# A helical minibinder against cystatin-B

The target was cystatin-B from Clupeocephala.

Target sequence: MFYMWTESEQFGIMSMTGMSSELQDAIPEVQIICRKIRPHAEIQAGKNYYVFIAVKYKTQLVNGTNYFIKVHVGGDEYVHLRVYESLPHAGSKLELCGIQMSKTRFDPVEFF

Starting binder sequence: QNAYRKYLIDEFVAFFAQFRPSRRKILRKAKSGHGGSDDEERRLERIMAAFMDSFLEDLAKEEENDDEDVEEILRFFRRLLRQ

In silico complex, binder last:
Amino acid sequence: MFYMWTESEQFGIMSMTGMSSELQDAIPEVQIICRKIRPHAEIQAGKNYYVFIAVKYKTQLVNGTNYFIKVHVGGDEYVHLRVYESLPHAGSKLELCGIQMSKTRFDPVEFF
Amino acid sequence: QNAYRKYLIDEFVAFFAQFRPSRRKILRKAKSGHGGSDDEERRLERIMAAFMDSFLEDLAKEEENDDEDVEEILRFFRRLLRQ
């Protein structure tokens, strides 16, 4: 039986609670963000990443969007990224705002 | 050099692991008659195109890949796209 609210739960949370989403499984759009941001993440981390796969994320609307992304970087190692995307009229530009290294799969994705 | 080829393959596989469920979800909605809209399908097509354009640019720029490795990767991609 199809649950009518599976997608509406995601949508409702995003639209109602201060323009923030709950934690979601990564989607292709978020993986593309990670692909674009990886060189900047490597510079900030001082490491080359040979695995850089989004697994979870959440968003926060802030005259644009902050993405908080859990990224698998190989083995049992994860990093959390904060990525800002400007509004479409401002060019939808991406900026890596922060990186938290040395995370595990169990560390929660928090706003930072 | 072999690390770079593995990286490209792993990234592609991961992207498709995310892409296939999203596409199947849209196709299920279309089959049920809810109008899993043309906009959603077009959005996924644009996402795939953007990934491929960016990925192929990186592949073409990497002097460490030989032509046979690049062609092998491209054949793998074409096979996955037909699924």
């Amino acid at each position: 039986m199809f649950y009518m609210w599976t997608e509406s739960e995601q949508f409702g949370i995003m639209s109602m609670t201060g323009m923030s989403s709950e934690l979601q499984d990564a989607i292709p759009e978020v993986q593309i963000i990670c692909r674009k941001i990886r060189p900047h993440a490597e510079i900030q981390a001082g490491k080359n990443y040979y695995v850089f796969i989004a697994v979870k994320y959440k968003t926060q609307l802030v005259n644009g969007t902050n993405y908080f992304i859990k990224v698998h970087v190989g083995g049992d190692e994860y990093v959390h990224l904060r990525v800002y995307e400007s509004l479409p009229h401002a060019g939808s530009k991406l900026e890596l705002c922060g990186i938290q290294m040395s995370k595990t799969r169990f560390d929660p994705v928090e706003f930072f | 050099q072999n690390a770079y080829r593995k990286y490209l393959i792993d990234e592609f596989v991961a992207f498709f692991a995310q892409f296939r469920p999203s596409r199947r979800k849209i196709l299920r909605k279309a089959k049920s008659g809810h109008g899993g809209s043309d906009d959603e399908e077009r959005r996924l097509e644009r996402i795939m195109a953007a990934f491929m354009d960016s990925f192929l640019e990186d592949l073409a720029k990497e002097e460490e890949n030989d032509d046979e490795d690049v062609e092998e990767i491209l054949r793998f991609f074409r096979r996955l796209l037909r699924q």

All structures and binding outcomes described here were predicted by computation, and none was measured.

## The two helices and their polar contacts

The first design combined Q18M in binder helix 1 with A50E in helix 2. Neither original residue had assignable contacts, because the starting binder could not be placed reliably. The modelled interface improved, and this design became the running best. Met18 lay against the target's Ala26, Ile27, Pro28 and Gln31, while Glu50 rested on the target's Ile32 and formed a salt bridge with its Lys36. Both nonpolar contact and charge pairing could have helped.

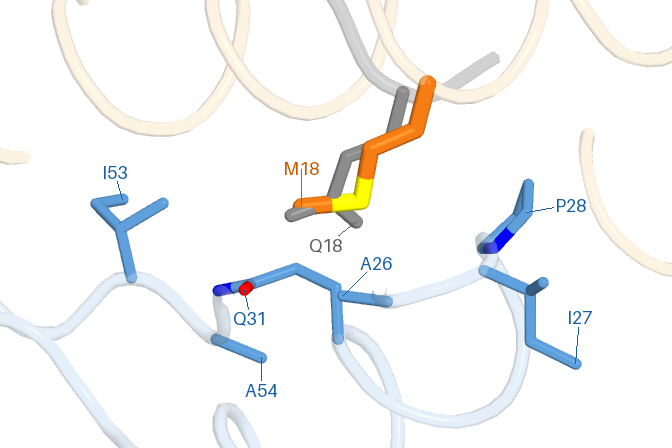
Q18M near target Ala26, Ile27, Pro28 and Gln31, with the old side chain gray, the new one orange and target residues blue. Dashes in these pictures mark polar contacts in a single prediction; the description keeps to bonds found in a majority of the models.

E11A removed a helix 1 carboxylate that hydrogen-bonded to the target's Gln31 and paired with its Arg35. Predicted binding was far weaker, and the mutation was dropped. No reliable binding mode remained, suggesting that these polar bonds, which alanine's side chain cannot make, anchored the binder.

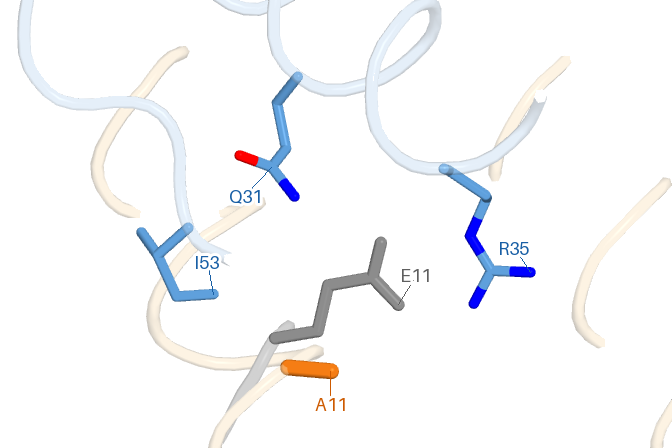
E11A overlaid on the earlier pose, with target Gln31, Arg35 and Ile53.

E40A replaced a helix 2 glutamate with no consistent target contact. The mutation was computed to be favorable and joined the running best. Ala40 made no lasting contact either, so any benefit was probably indirect, perhaps through alanine's preference for helices.

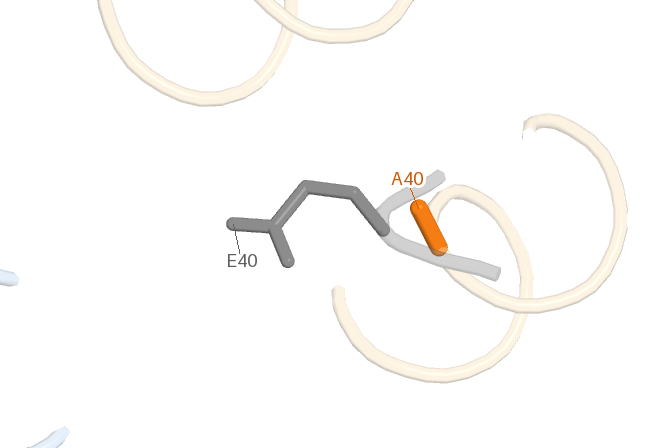
E40A, with no target residue close enough to show.

M18I, S22V and F51L came together. Met18 covered the target's Ala26–Pro28 stretch and Gln31, Ser22 grazed its Pro28, and Phe51 in helix 2 lay on its Ile32 and Arg35. The modelled interface deteriorated sharply, and all three were discarded. The binder had no dependable placement. Two β-branched residues in a helix or the loss of an aromatic ring might have been responsible.

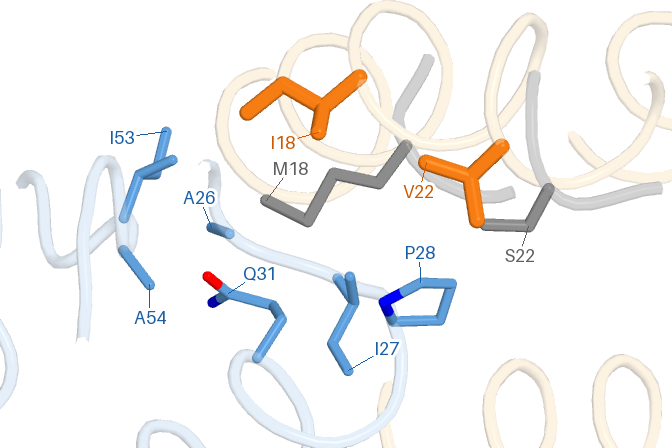
M18I and S22V overlaid on the earlier pose, near target Ala26, Ile27, Pro28 and Gln31.

## The rim and the target's arginines

A3I enlarged a residue near the start of helix 1 that only brushed the target's Tyr50. Predicted binding was essentially unchanged, and Ala3 stayed. Ile3 found no stable partner, so the position seemed peripheral. Elsewhere, the binder's Glu11 packed against the target's Arg35 and its Ser54 hydrogen-bonded to that arginine, without net benefit.

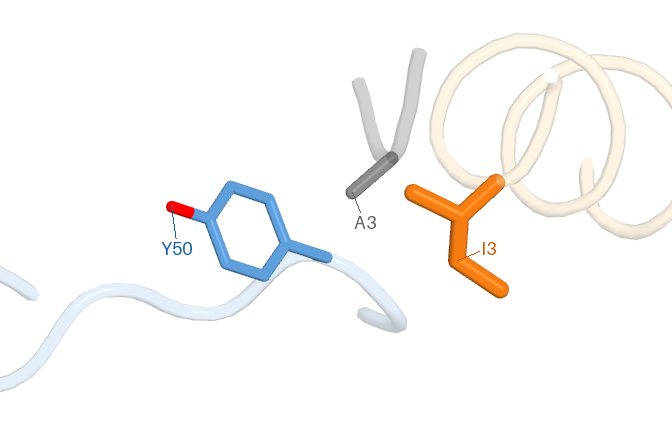
A3I beside target Tyr50.

D58E lengthened a helix 2 side chain that formed a salt bridge with the target's Arg35. The mutation was computed to be strongly unfavorable and was rejected. Glu58 paired with the target's Arg38 instead, while the binder's Glu11 gained packing on Arg35. The extra methylene apparently displaced the charge from a more valuable partner.

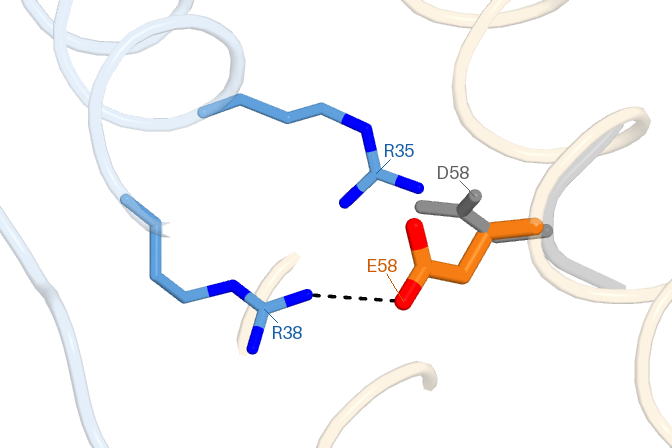
D58E with target Arg35 and Arg38, the old binder overlaid on the new pose.

## Helix 1 along the target's helix and strand

The next design carried Y7G, F15Y and S22Q. Tyr7 lay against the target's Arg38, Tyr50, Val51 and Phe52, Phe15 against its Pro28, Gln31 and Ile32, and Ser22 at the edge of Pro28. The modelled interface held level, and the running best stood. Gly7 only skimmed Tyr50 and Val51, Tyr15 lost Ile32, and Gln22 settled on Pro28. The binder's Glu11 reached the target's Ile53, and Ser54 again bonded to Arg35. Gains may have offset losses, but the ring at position 7 appeared dispensable.

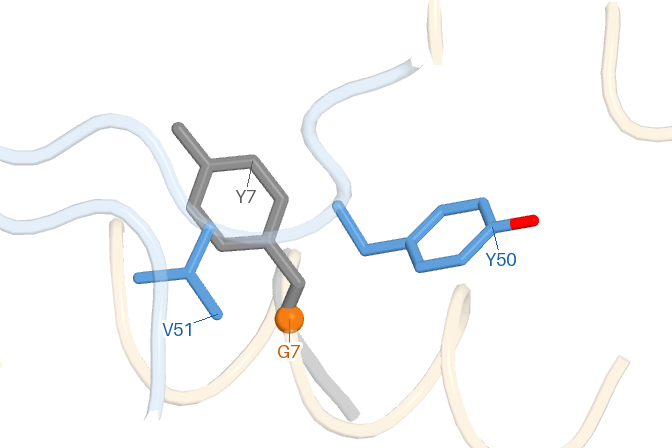
Y7G with target Tyr50 and Val51, the old binder overlaid on the new pose.

A14L enlarged a helix 1 alanine that sat against Ile53 on a target strand. Predicted binding was weaker, so alanine remained. Leu14 touched the same isoleucine and gained no other partner, suggesting little use for extra bulk.

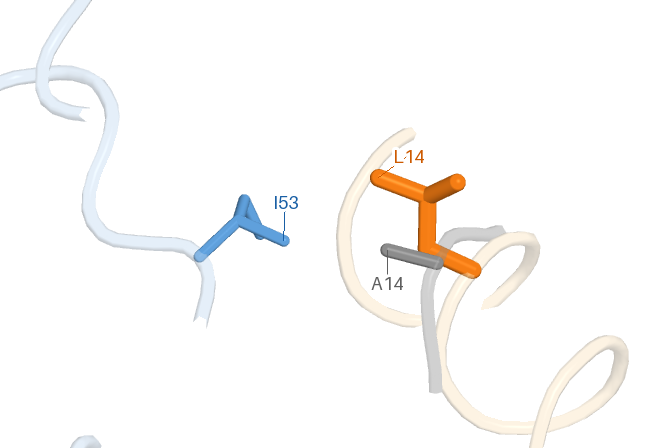
A14L beside target Ile53.

F15R put a charge in place of the ring lying on the target's Pro28, Gln31 and Ile32. The modelled interface deteriorated severely, and the design was set aside. No convincing complex emerged. Arginine probably suited this largely nonpolar patch poorly, whereas aromatic tyrosine had been accommodated.

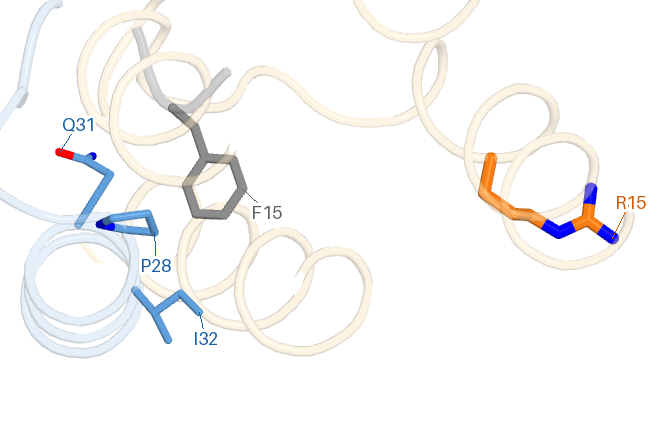
F15R overlaid on the earlier pose, with target Pro28, Gln31 and Ile32.

Y4F, E11D and M18I were tried together in helix 1. Tyr4 grazed the target's Arg38, Glu11 bonded to its Gln31 and Arg35, and Met18 covered its Ala26–Pro28 stretch and Gln31. The combination was computed to be unfavorable and was not kept. Phe4 lost steady contact, while Ile18 retained methionine's partners. Asp11 lay on Arg35 and paired with both Arg35 and Arg38, but lost the Gln31 hydrogen bond. The binder's Ser54 bonded to Arg35, while Tyr7 left the target's Val51 and Phe15 left Gln31. The shorter acid may have shifted the helix, although no mutation was isolated.

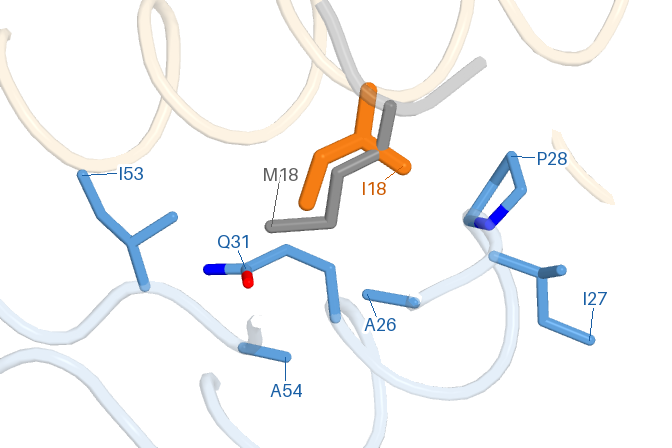
M18I near target Ala26, Ile27, Pro28 and Gln31, the old binder overlaid on the new pose.

Y7H, A14D and F15Y followed. Tyr7 contacted the target's Arg38 and Tyr50–Phe52, Ala14 its Ile53, and Phe15 its Pro28, Gln31 and Ile32. Predicted binding was much weaker, leaving the running best intact. The binder could no longer be positioned with confidence. Because Tyr15 had been accommodated before, a charge against Ile53 was a plausible cause, though His7 could not be excluded.

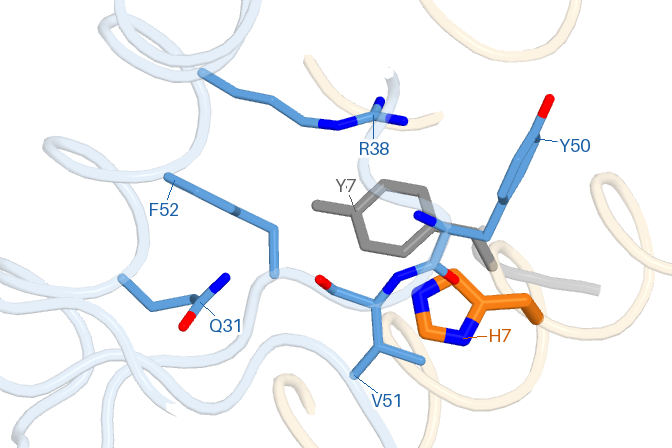
Y7H overlaid on the earlier pose, near target Arg38, Tyr50, Val51 and Phe52.

Another design joined Y7A and D10E in helix 1 with R43K in helix 2. Tyr7 held the contacts just described, Asp10 lightly touched the target's Ile53, and Arg43 formed a salt bridge with its Glu29. The modelled interface improved, and all three were carried forward. Ala7 still met Tyr50 and Val51, Glu10 lay on Ile53, and Lys43 merely brushed Glu29. The binder's Glu11 added packing on Arg35 and Ile53, and Ser54 hydrogen-bonded to Arg35. Helix 1 may have seated more closely, though similar Glu11 and Ser54 contacts had appeared earlier without benefit.

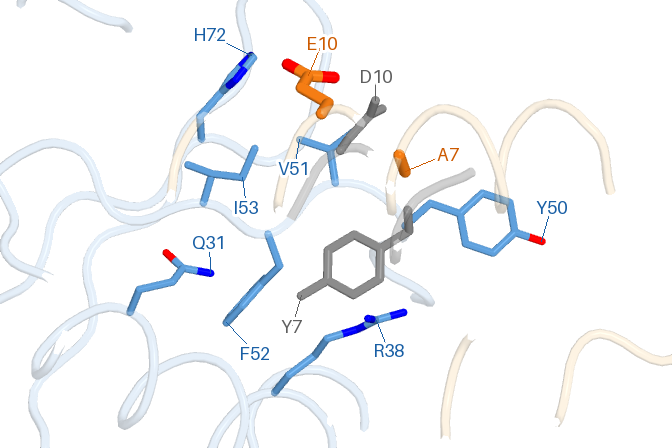
Y7A and D10E near target Arg38, Tyr50, Val51, Phe52 and Ile53.

## Helix 2 and the surrounding surface

S32A and S37A, in helices 1 and 2, altered serines with no persistent target contacts, while F55V shrank a helix 2 ring lying on the target's Arg35. Predicted binding was stronger, making this the running best. Neither alanine engaged the target, Val55 only grazed Arg35, and the binder's Ser54 now packed against it. Steadier helices or more room around the arginine might have explained the gain.

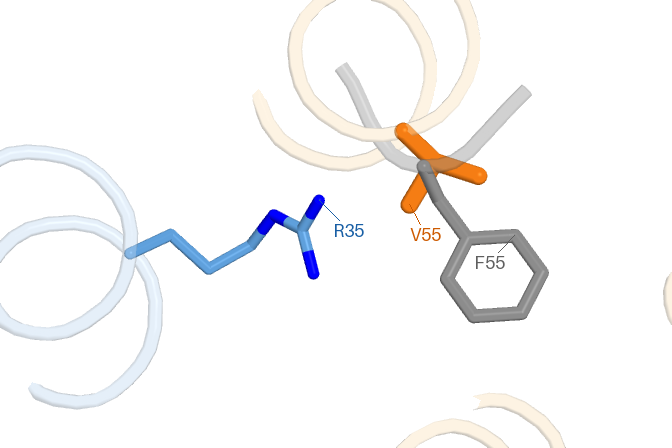
F55V beside target Arg35.

D39A removed a helix 2 charge that had no regular target partner. The modelled interface improved, and the mutation was retained. Ala39 had no such partner either, so contacts did not explain the result. As with E40A, helix stabilization was possible.

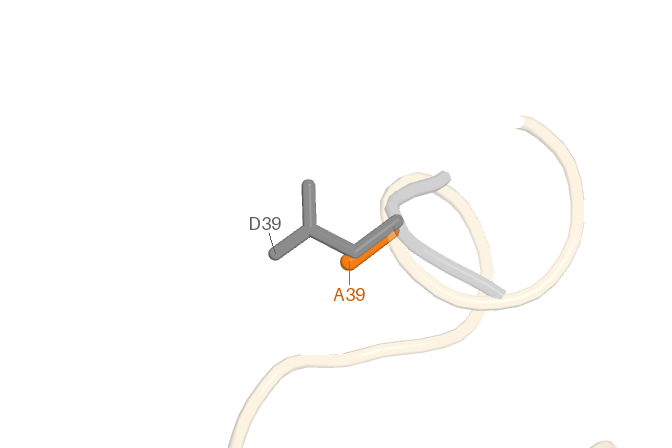
D39A, the old binder overlaid on the new pose, with no target residue close enough to show.

P21R, A49D and D66P changed helix 1, helix 2 and a loop, at positions without sustained target contact. The set was computed to be unfavorable and was abandoned. Arg21 hydrogen-bonded to the backbone of the target's Ala26, while Asp49 and Pro66 remained unengaged. A cost to the binder's fold may have outweighed the new bond.

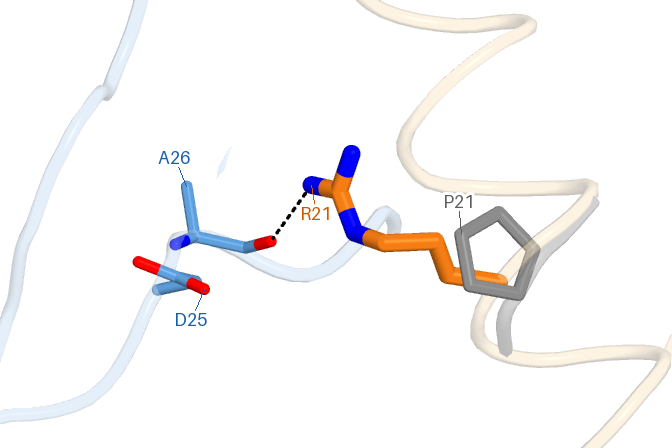
P21R near target Asp25 and Ala26.

I47L rearranged a helix 2 side chain resting on the target's Pro28 and Glu29. Predicted binding became far weaker, and isoleucine was kept. Leu47 contacted Glu29 and Ile32 but left Pro28. The binder's Phe15 gained Ile32 and Lys43 paired with Glu29, while Ser22 lost Pro28 and Glu10 lost the target's Val51. Isoleucine's shape apparently mattered to how both helices sat.

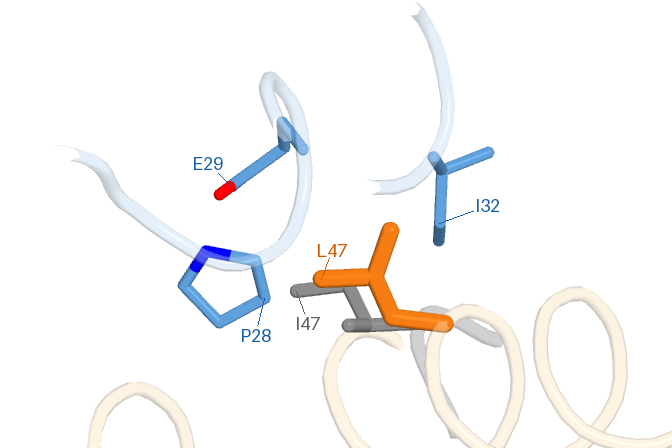
I47L with target Pro28, Glu29 and Ile32.

E11G, K29V and I47T were then combined. Glu11 bonded to the target's Gln31 and Arg35 and lay on its Ile53, the binder's Lys29 in helix 1 had no steady partner, and Ile47 met the target's Pro28 and Glu29. The modelled interface deteriorated greatly, and none was adopted. No trustworthy pose was found. Losing the carboxylate could have sufficed, as with E11A, although polar Thr47 may have contributed.

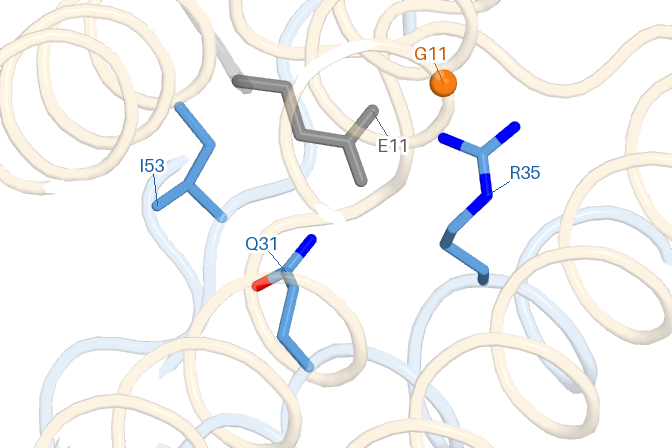
E11G overlaid on the earlier pose, with target Gln31, Arg35 and Ile53.

## The assembled interface

The best design overall was the one completed by D39A, which also carried Y7A, D10E, Q18M, S32A, S37A, E40A, R43K, A50E and F55V. Its interface was confidently modelled, and its predicted binding was far stronger than the starting binder's.

Final binder sequence: QNAYRKALIEEFVAFFAMFRPSRRKILRKAKAGHGGADAAERKLERIMAEFMDSVLEDLAKEEENDDEDVEEILRFFRRLLRQ

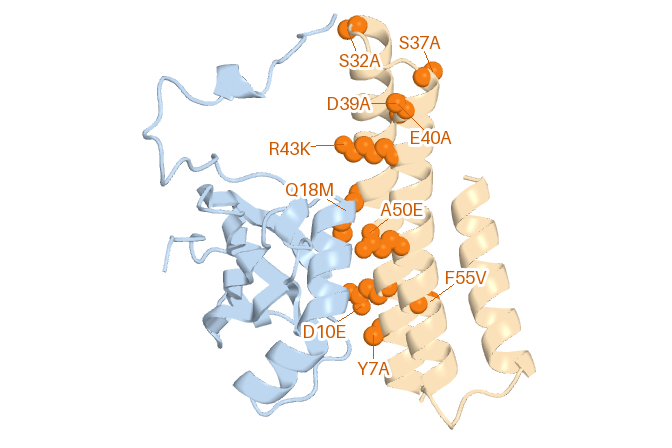
The final complex, with the target pale blue, the binder pale orange and side chains that differ from the start as orange spheres.

The predictions favored acids of the appropriate length facing the target's basic helix: Glu11 against Gln31 and Arg35, Asp58 against Arg35 and Arg38, and probably Glu50 against Lys36. The binder's Ser54 added a hydrogen bond to Arg35.

They also favored nonpolar cover from the target's Ala26 to Ile32, supplied by the binder's aromatic Phe15, Phe19 and Phe51, flexible Met18 and β-branched Ile47. Opposite the target's Tyr50, Val51 and Ile53, small Ala7 and Ala14 sufficed, alongside Glu10. Away from the interface, alanine was preferred at binder positions 39 and 40.

On this computed evidence, the changes to avoid were removing the acid at binder position 11, lengthening Asp58, putting arginine at 15, enlarging Ala14 to leucine and exchanging Ile47 for leucine.